Designing a minibinder for ribosomal protein eL18

How does a small protein hold on to a surface that is mostly polar? This site on the large ribosomal subunit protein eL18 mixes glutamates and lysines with small side chains and exposed backbone. Water already suits most of these groups, so a binder has to compensate for the water it displaces.

The target sequence is: MVKKVIKTNPNLIELINKLYEQSRSEDAAIWKDVAERLSRSNRRTAEVNLSDIARHAEAGETILVPGKVLSNGDLTEKVDVVALKFSAKAQEKIESAGGECISIDEIIESNPKGSNIRIME

The starting binder, 83 residues long, is: QYTLNDVNRAVREVARRHRDVLTREHQRRALRARLAIYKQLGLIPPDFDDHGDIMRVRITERQYRRARRLALRALRREIRRAQ

Predicted structure:
Amino acid sequence: MVKKVIKTNPNLIELINKLYEQSRSEDAAIWKDVAERLSRSNRRTAEVNLSDIARHAEAGETILVPGKVLSNGDLTEKVDVVALKFSAKAQEKIESAGGECISIDEIIESNPKGSNIRIME
Amino acid sequence: QYTLNDVNRAVREVARRHRDVLTREHQRRALRARLAIYKQLGLIPPDFDDHGDIMRVRITERQYRRARRLALRALRREIRRAQ
């Protein structure tokens, strides 16, 4: 059997399909963009450290990482972060700064149109 | 069907309702207690670090109810201390 990517699994495929469906039903291009990024080669899976998030996040934005959030760096400001995966240390630092760690499944439901979300990879 | 993140969500919702009294330090103490509860209940390993993915830890409904109860108790203790 041929798989598209090394890390293709049923849960990720289901999430990607849900994102395409959400993009269409809510007329929200951001979900298609996220789905496309998650569909790319597993070798290129996003891994973003907190230092990068702290440097680029604007006040009031929610940061979406189509991959894993890692814990290097510190947060001085509250920031809400959406990702496929969070390390335990990254979660600790985000929550200690007053922010929230949100799954992609959660953000689709709570913010169907994807307002005020910035994608980082 | 539940994940450990469902416990995180339940705690986060209560913390939001009390954000006017919870300082960052109270929130950090509640968070540390919550993580300790997860370790004590065997839901994450004691050496959990950057290799883990807390969003994917599947738990039973019984584990969810117990972890949620204990984690919320710890949060409510910090809310009382902040008041």

The binder meets the target with two helices and a loop. Each design below mutates the best sequence so far, called the parent sequence, and residues belong to the binder unless identified as the target's. All structures and binding outcomes here are computed predictions, and none comes from a laboratory measurement.

1. F48W, D49V and D50E alter the loop, where F48 rests on target A88, D49 grazes the surface, and D50 hydrogen-bonds to target K68, S71 and S87. The combination is predicted to be harmful. No reliable binding arrangement emerges. The larger side chains at 48 and 50 may fit poorly, but the three effects cannot be separated.

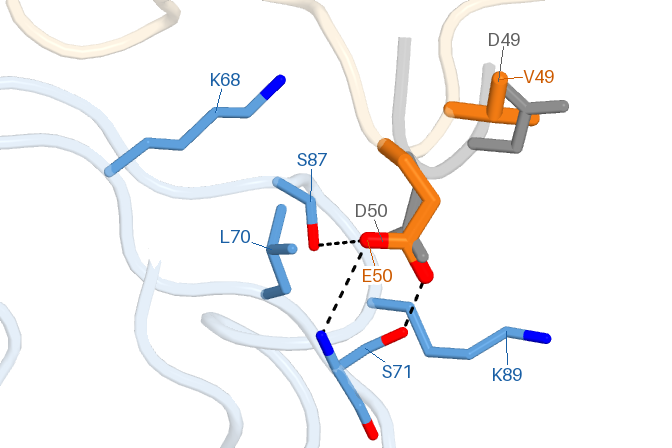
D50E and D49V near target K68, S71 and S87, with old side chains in gray, new ones in orange and target residues in blue. Only one of the repeated predictions is pictured each time, with dashes for its possible hydrogen bonds; some don't hold up in repeat predictions, and the text doesn't count them.

2. R34Q replaces a helix 2 arginine that forms a salt bridge with target E95. This mutation is predicted to destabilize the complex, and the binder's placement becomes uncertain. Glutamine is shorter and uncharged, which suggests that the position needs arginine's reach, its charge or both.

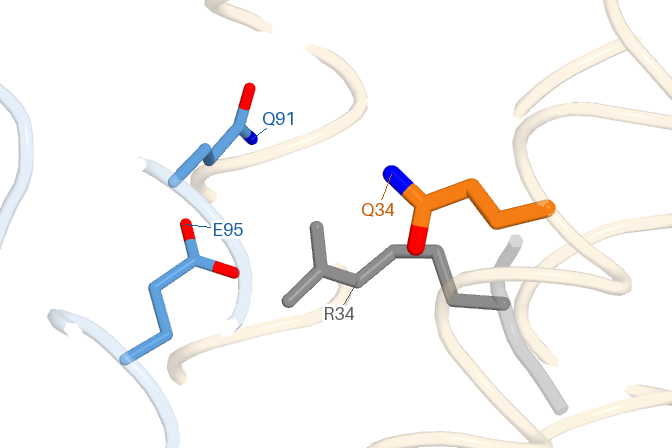
R34Q beside target Q91 and E95.

3. N8Q and R9Y on helix 1 accompany M55F in the loop. N8 skims target Q91, R9 pairs with target E106, and M55 lies against target F86, I102 and S103. Together they are predicted to be harmful, leaving no dependable model of the complex. Losing the salt bridge could be responsible, as could swapping flexible methionine for a rigid ring.

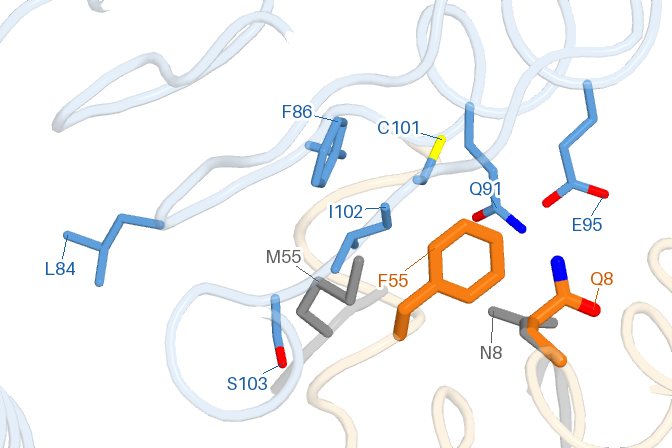
M55F and N8Q overlaid on the parent's pose, near target F86, Q91, I102 and S103.

4. I54V trims one carbon from a loop residue that touches target Q91. The predicted effect is destabilizing, and the binder has no well-defined position. Valine is still hydrophobic, so the likely problem is that it is too short to reach the surface.

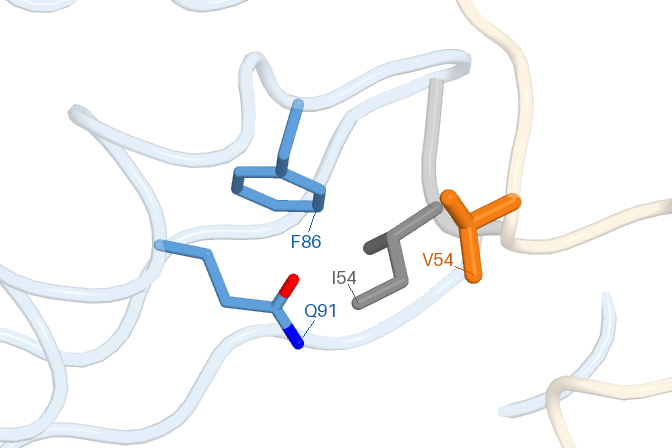
I54V next to target F86 and Q91.

5. R56N changes a loop arginine that sits close to target K85. It is predicted to stabilize the complex greatly, and this design becomes the parent sequence. N56 hydrogen-bonds to the backbone of target L84. Elsewhere, R24, L31 and I54 gain contact with target G98, S96 and A88 respectively, while M55 leaves target I102. The benefit probably comes from trading repulsion between positive charges for a hydrogen bond.

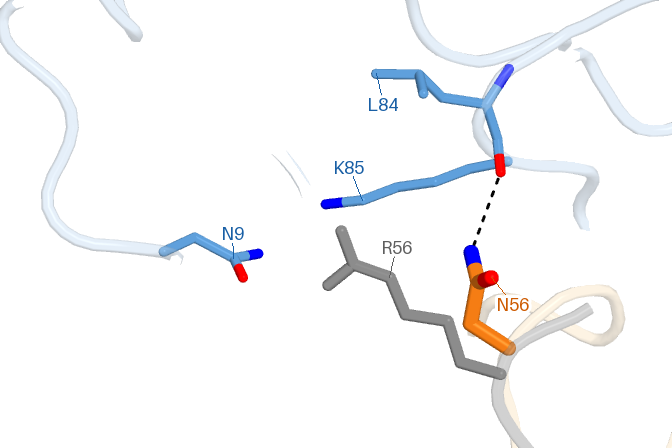
R56N with target L84 and K85.

6. G52R and D53W fall in the loop. The backbone of G52 hydrogen-bonds to target K68, while D53 leans on target K85 and bonds to the backbone of target F86. The pair is predicted to be very harmful, and no trustworthy pose remains. Two bulky side chains may crowd the loop, and the shift toward positive charge may sit badly beside the target's lysines.

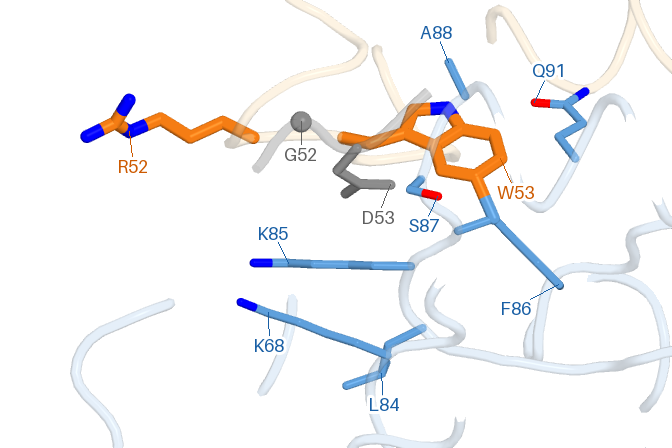
D53W and G52R near target K68, K85 and F86.

7. R24H, F48V and D49Q span helix 2 and the loop. R24 contacts target A97 and G98, F48 covers target A88, and D49 brushes target S87 and K89. The prediction is a strongly destabilized complex, too uncertain for its contacts to be read. Shortening the side chains at 24 and 48 may loosen two separate parts of the interface at once.

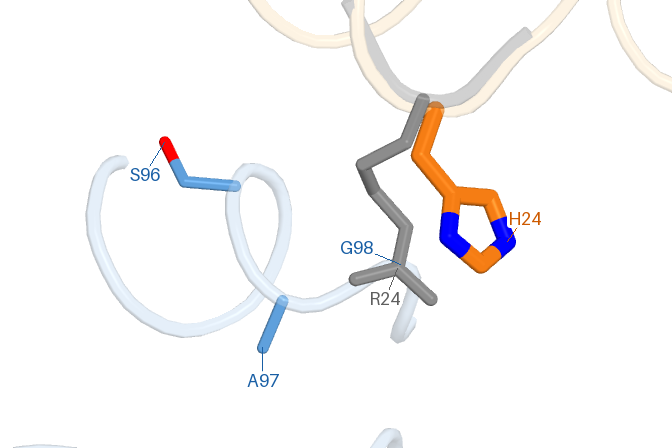
R24H superimposed on the parent's pose, beside target S96, A97 and G98.

8. A15R changes a helix 1 residue with no stable target contact, and F48D replaces the ring on target A88. This design is predicted to be helpful, so both mutations enter the parent sequence. R15 forms a salt bridge with target E95, while D48 lies against target K89 but near the like charge of target E92. The new bridge is a plausible source of the gain, although neither mutation is tested alone.

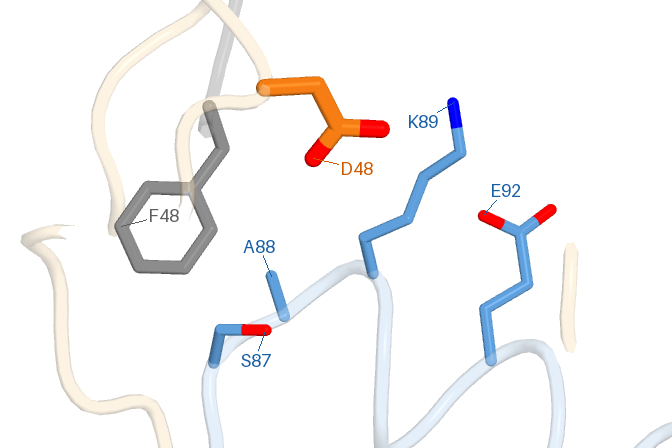
F48D among target S87, A88, K89 and E92.

9. L31Q, D50G and G52D come next. On helix 2, L31 touches target E92, E95 and S96. D50 hydrogen-bonds to target S71 and S87, and both loop positions bond through their backbones to target K68. The set is predicted to be very harmful. Q31 and D52 find hydrogen bonds to target S96 and A88, but G50 keeps only its backbone bond and D53 releases target F86. The lost loop contacts may outweigh the new ones.

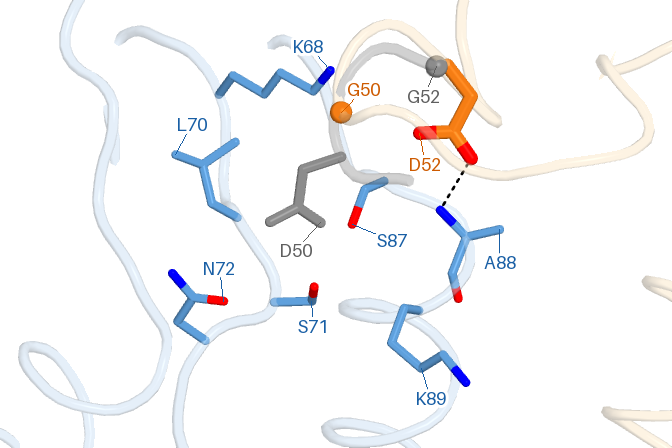
D50G and G52D near target K68, S71, S87 and A88.

10. D49H swaps a loop aspartate that only just reaches target S87. The mutation is predicted to be harmless but brings no gain, so the parent sequence stays. Histidine makes the same glancing contact, suggesting that this side chain contributes little.

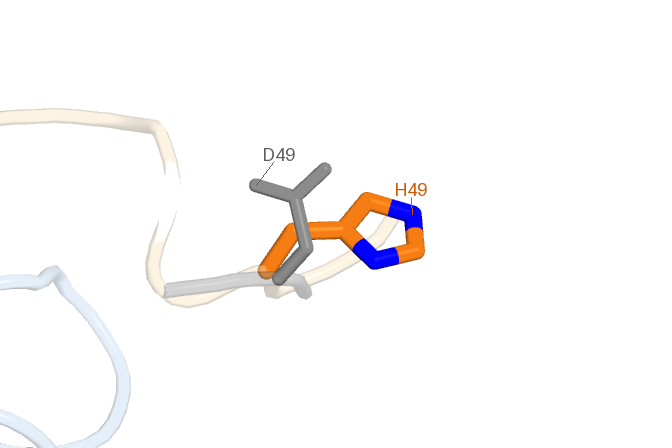
D49H, with no target residue close enough to be drawn.

11. R34H, L35H and I44Q affect the salt bridge to target E95, a helix 2 contact with target E92, and a faint loop contact with target A88. They are predicted to destabilize the complex. H35 hydrogen-bonds to target Q91 and R32 pairs with target E92, but H34 has no lasting partner, and R28 and D53 lose bonds to the target backbone. As in design 2, removing R34 is a likely cost.

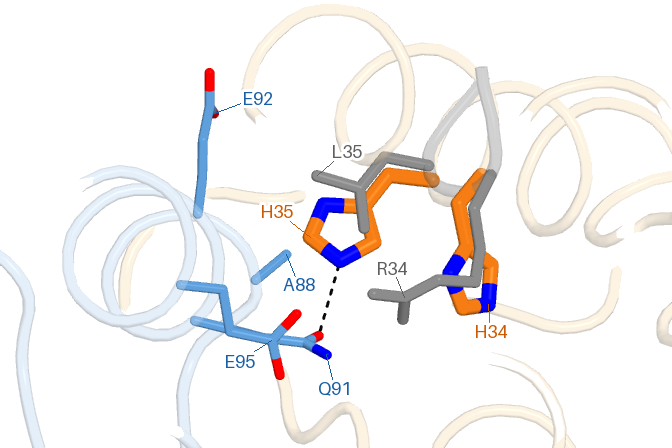
L35H and R34H facing target A88, Q91, E92 and E95.

12. L31F and R34Q change the leucine lying across target E92, E95 and S96 and the arginine paired with target E95. The predicted result is harmful. F31 settles against target Q91, E92 and E95, and R32 bridges to target E92, but Q34 makes no consistent contact. Since R34Q is unfavorable alone, it could explain the result without any fault in the ring.

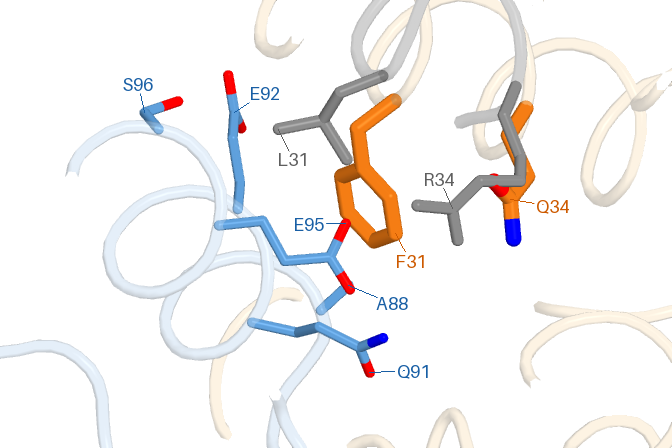
L31F and R34Q beside target Q91, E92, E95 and S96.

13. L31N puts a small polar residue in place of that same leucine over target E92, E95 and S96. Predicted stability is about unchanged, and the parent sequence keeps L31. N31 hydrogen-bonds to the backbone of target E95 and R32 pairs with target E92, while R28 loses its bond to target S96. These changes appear to cancel.

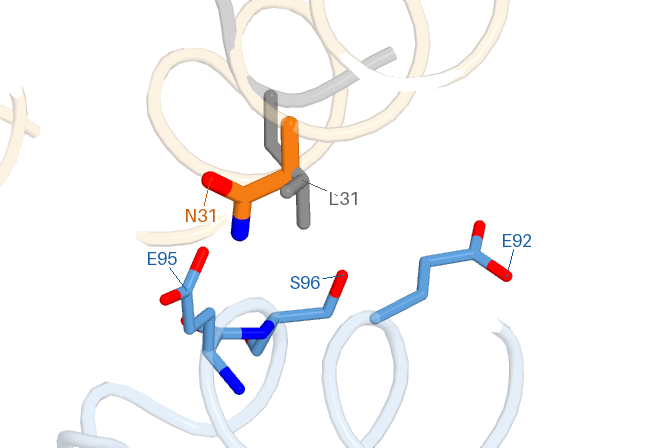
L31N with target E92, E95 and S96.

14. R12P, R24E and R28L replace three arginines. R12 pairs with target E106 and bonds to the backbone of target C101, R24 touches target A97 and G98, and R28 bonds to the backbone of target S96. This design is predicted to destabilize the complex severely. P12 and E24 scarcely reach the target, and L28 touches target S96 without the hydrogen bond. Losing positive charge near acidic residues probably hurts, and proline may also distort helix 1.

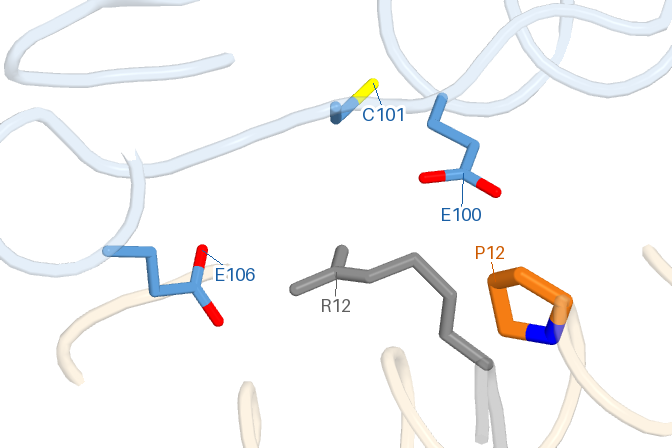
R12P near target E100, C101 and E106.

15. R28E reverses the charge beside target S96, and M55N replaces the methionine nestled against target F86, C101 and S103. The two are predicted to be highly harmful. N55 makes only marginal contact, E28 lacks the arginine's backbone bond, and N5 loses its bond to target E106. Poorer packing and an added acid near the target's glutamates are both plausible causes.

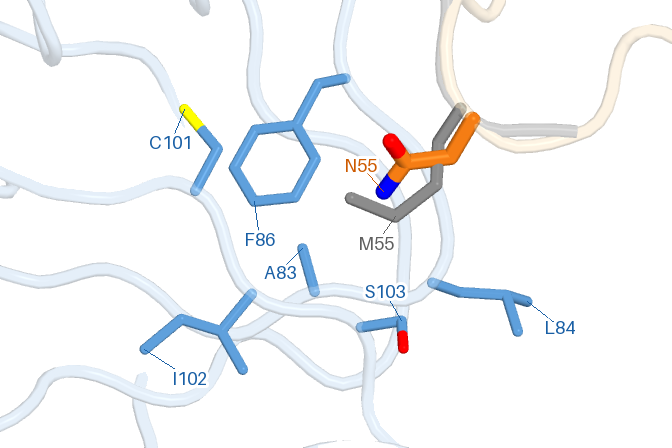
M55N beside target F86, C101 and S103.

16. Q27R, L31F and D48F involve helix 2 and the loop. Q27 has no regular partner, L31 lies on target E92, E95 and S96, and D48 sits by target K89 and E92. The combination is predicted to stabilize the complex, and all three are carried forward. R27 hydrogen-bonds to the backbone of target E95 and S96, F31 covers target Q91, E92 and E95, and F48 returns to target A88. New bonds, ring packing and relief of repulsion may all contribute, outweighing losses such as R16's bridge to target E100.

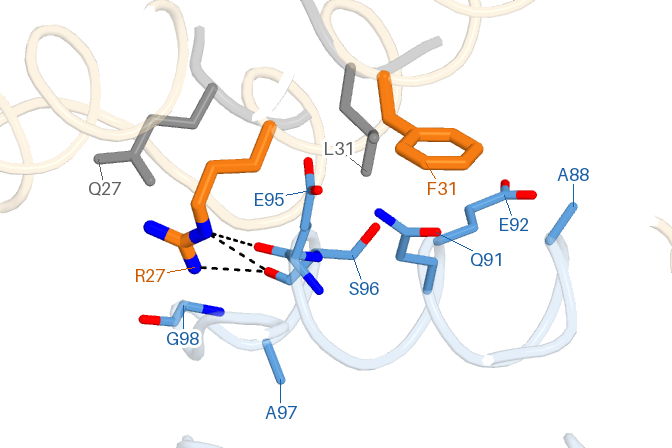
L31F and Q27R along target Q91, E92, E95, S96 and G98.

17. R16I, R24W and I54K touch all three binding segments. R16 skirts target E100, R24 bonds to the backbone of target L75 and rests on target S96 and A97, and I54 meets target Q91. A large destabilization is predicted, with no credible bound arrangement. Tryptophan may be unable to replace arginine's backbone contact, and lysine brings charge to a packing position, but either explanation is tentative.

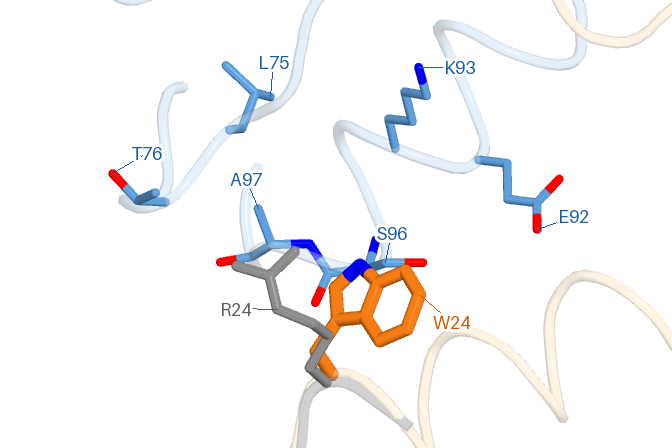
R24W placed on the parent's pose, near target L75, T76, S96 and A97.

18. R9H and I54L change the arginine paired with target E106 and the isoleucine on target Q91. They are predicted to be harmless, with no clear benefit, and are not kept. H9 hydrogen-bonds to target E106, and L54 shifts its contact to target A88. Each seems to preserve enough of the old residue's role.

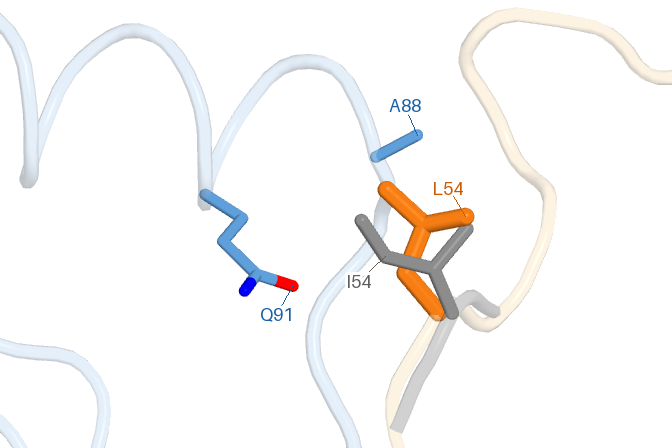
I54L next to target A88 and Q91.

The best design overall is design 16, which carries A15R, Q27R, L31F and R56N and is predicted to form a far better complex than the starting binder.

Its sequence is: QYTLNDVNRAVREVRRRHRDVLTREHRRRAFRARLAIYKQLGLIPPDFDDHGDIMNVRITERQYRRARRLALRALRREIRRAQ

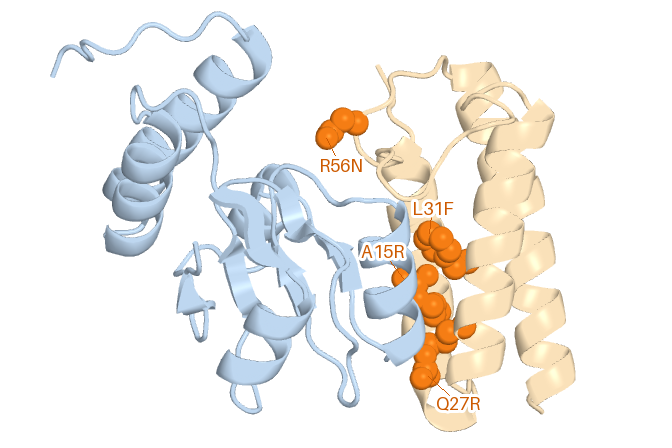
The final complex, with the target in pale blue, the binder in pale orange and side chains that differ from the start as orange spheres.

The predictions favor a binder whose helices offer long, positive side chains to the target's glutamates. R34 and R15 pair with target E95, R12 and R9 with target E106, and R28 and R32 with target E92, while R24 and R27 reach exposed target backbone. The evidence is most direct for R34, whereas position 9 appears to accept another hydrogen-bond donor. Position 31 is also accommodating: leucine and asparagine fare alike, and phenylalanine appears in the best design.

The loop faces the target's lysines, and there the predictions favor different chemistry: neutral asparagine at 56, a hydrophobic residue the size of isoleucine or leucine at 54, and, on evidence from combined mutations only, keeping D50, G52, D53 and M55. Phenylalanine at 48 supplies packing but does not seem essential. They argue against placing positive charge beside target K85, crowding the middle of the loop, shortening residue 54, or giving up the salt bridge from R34.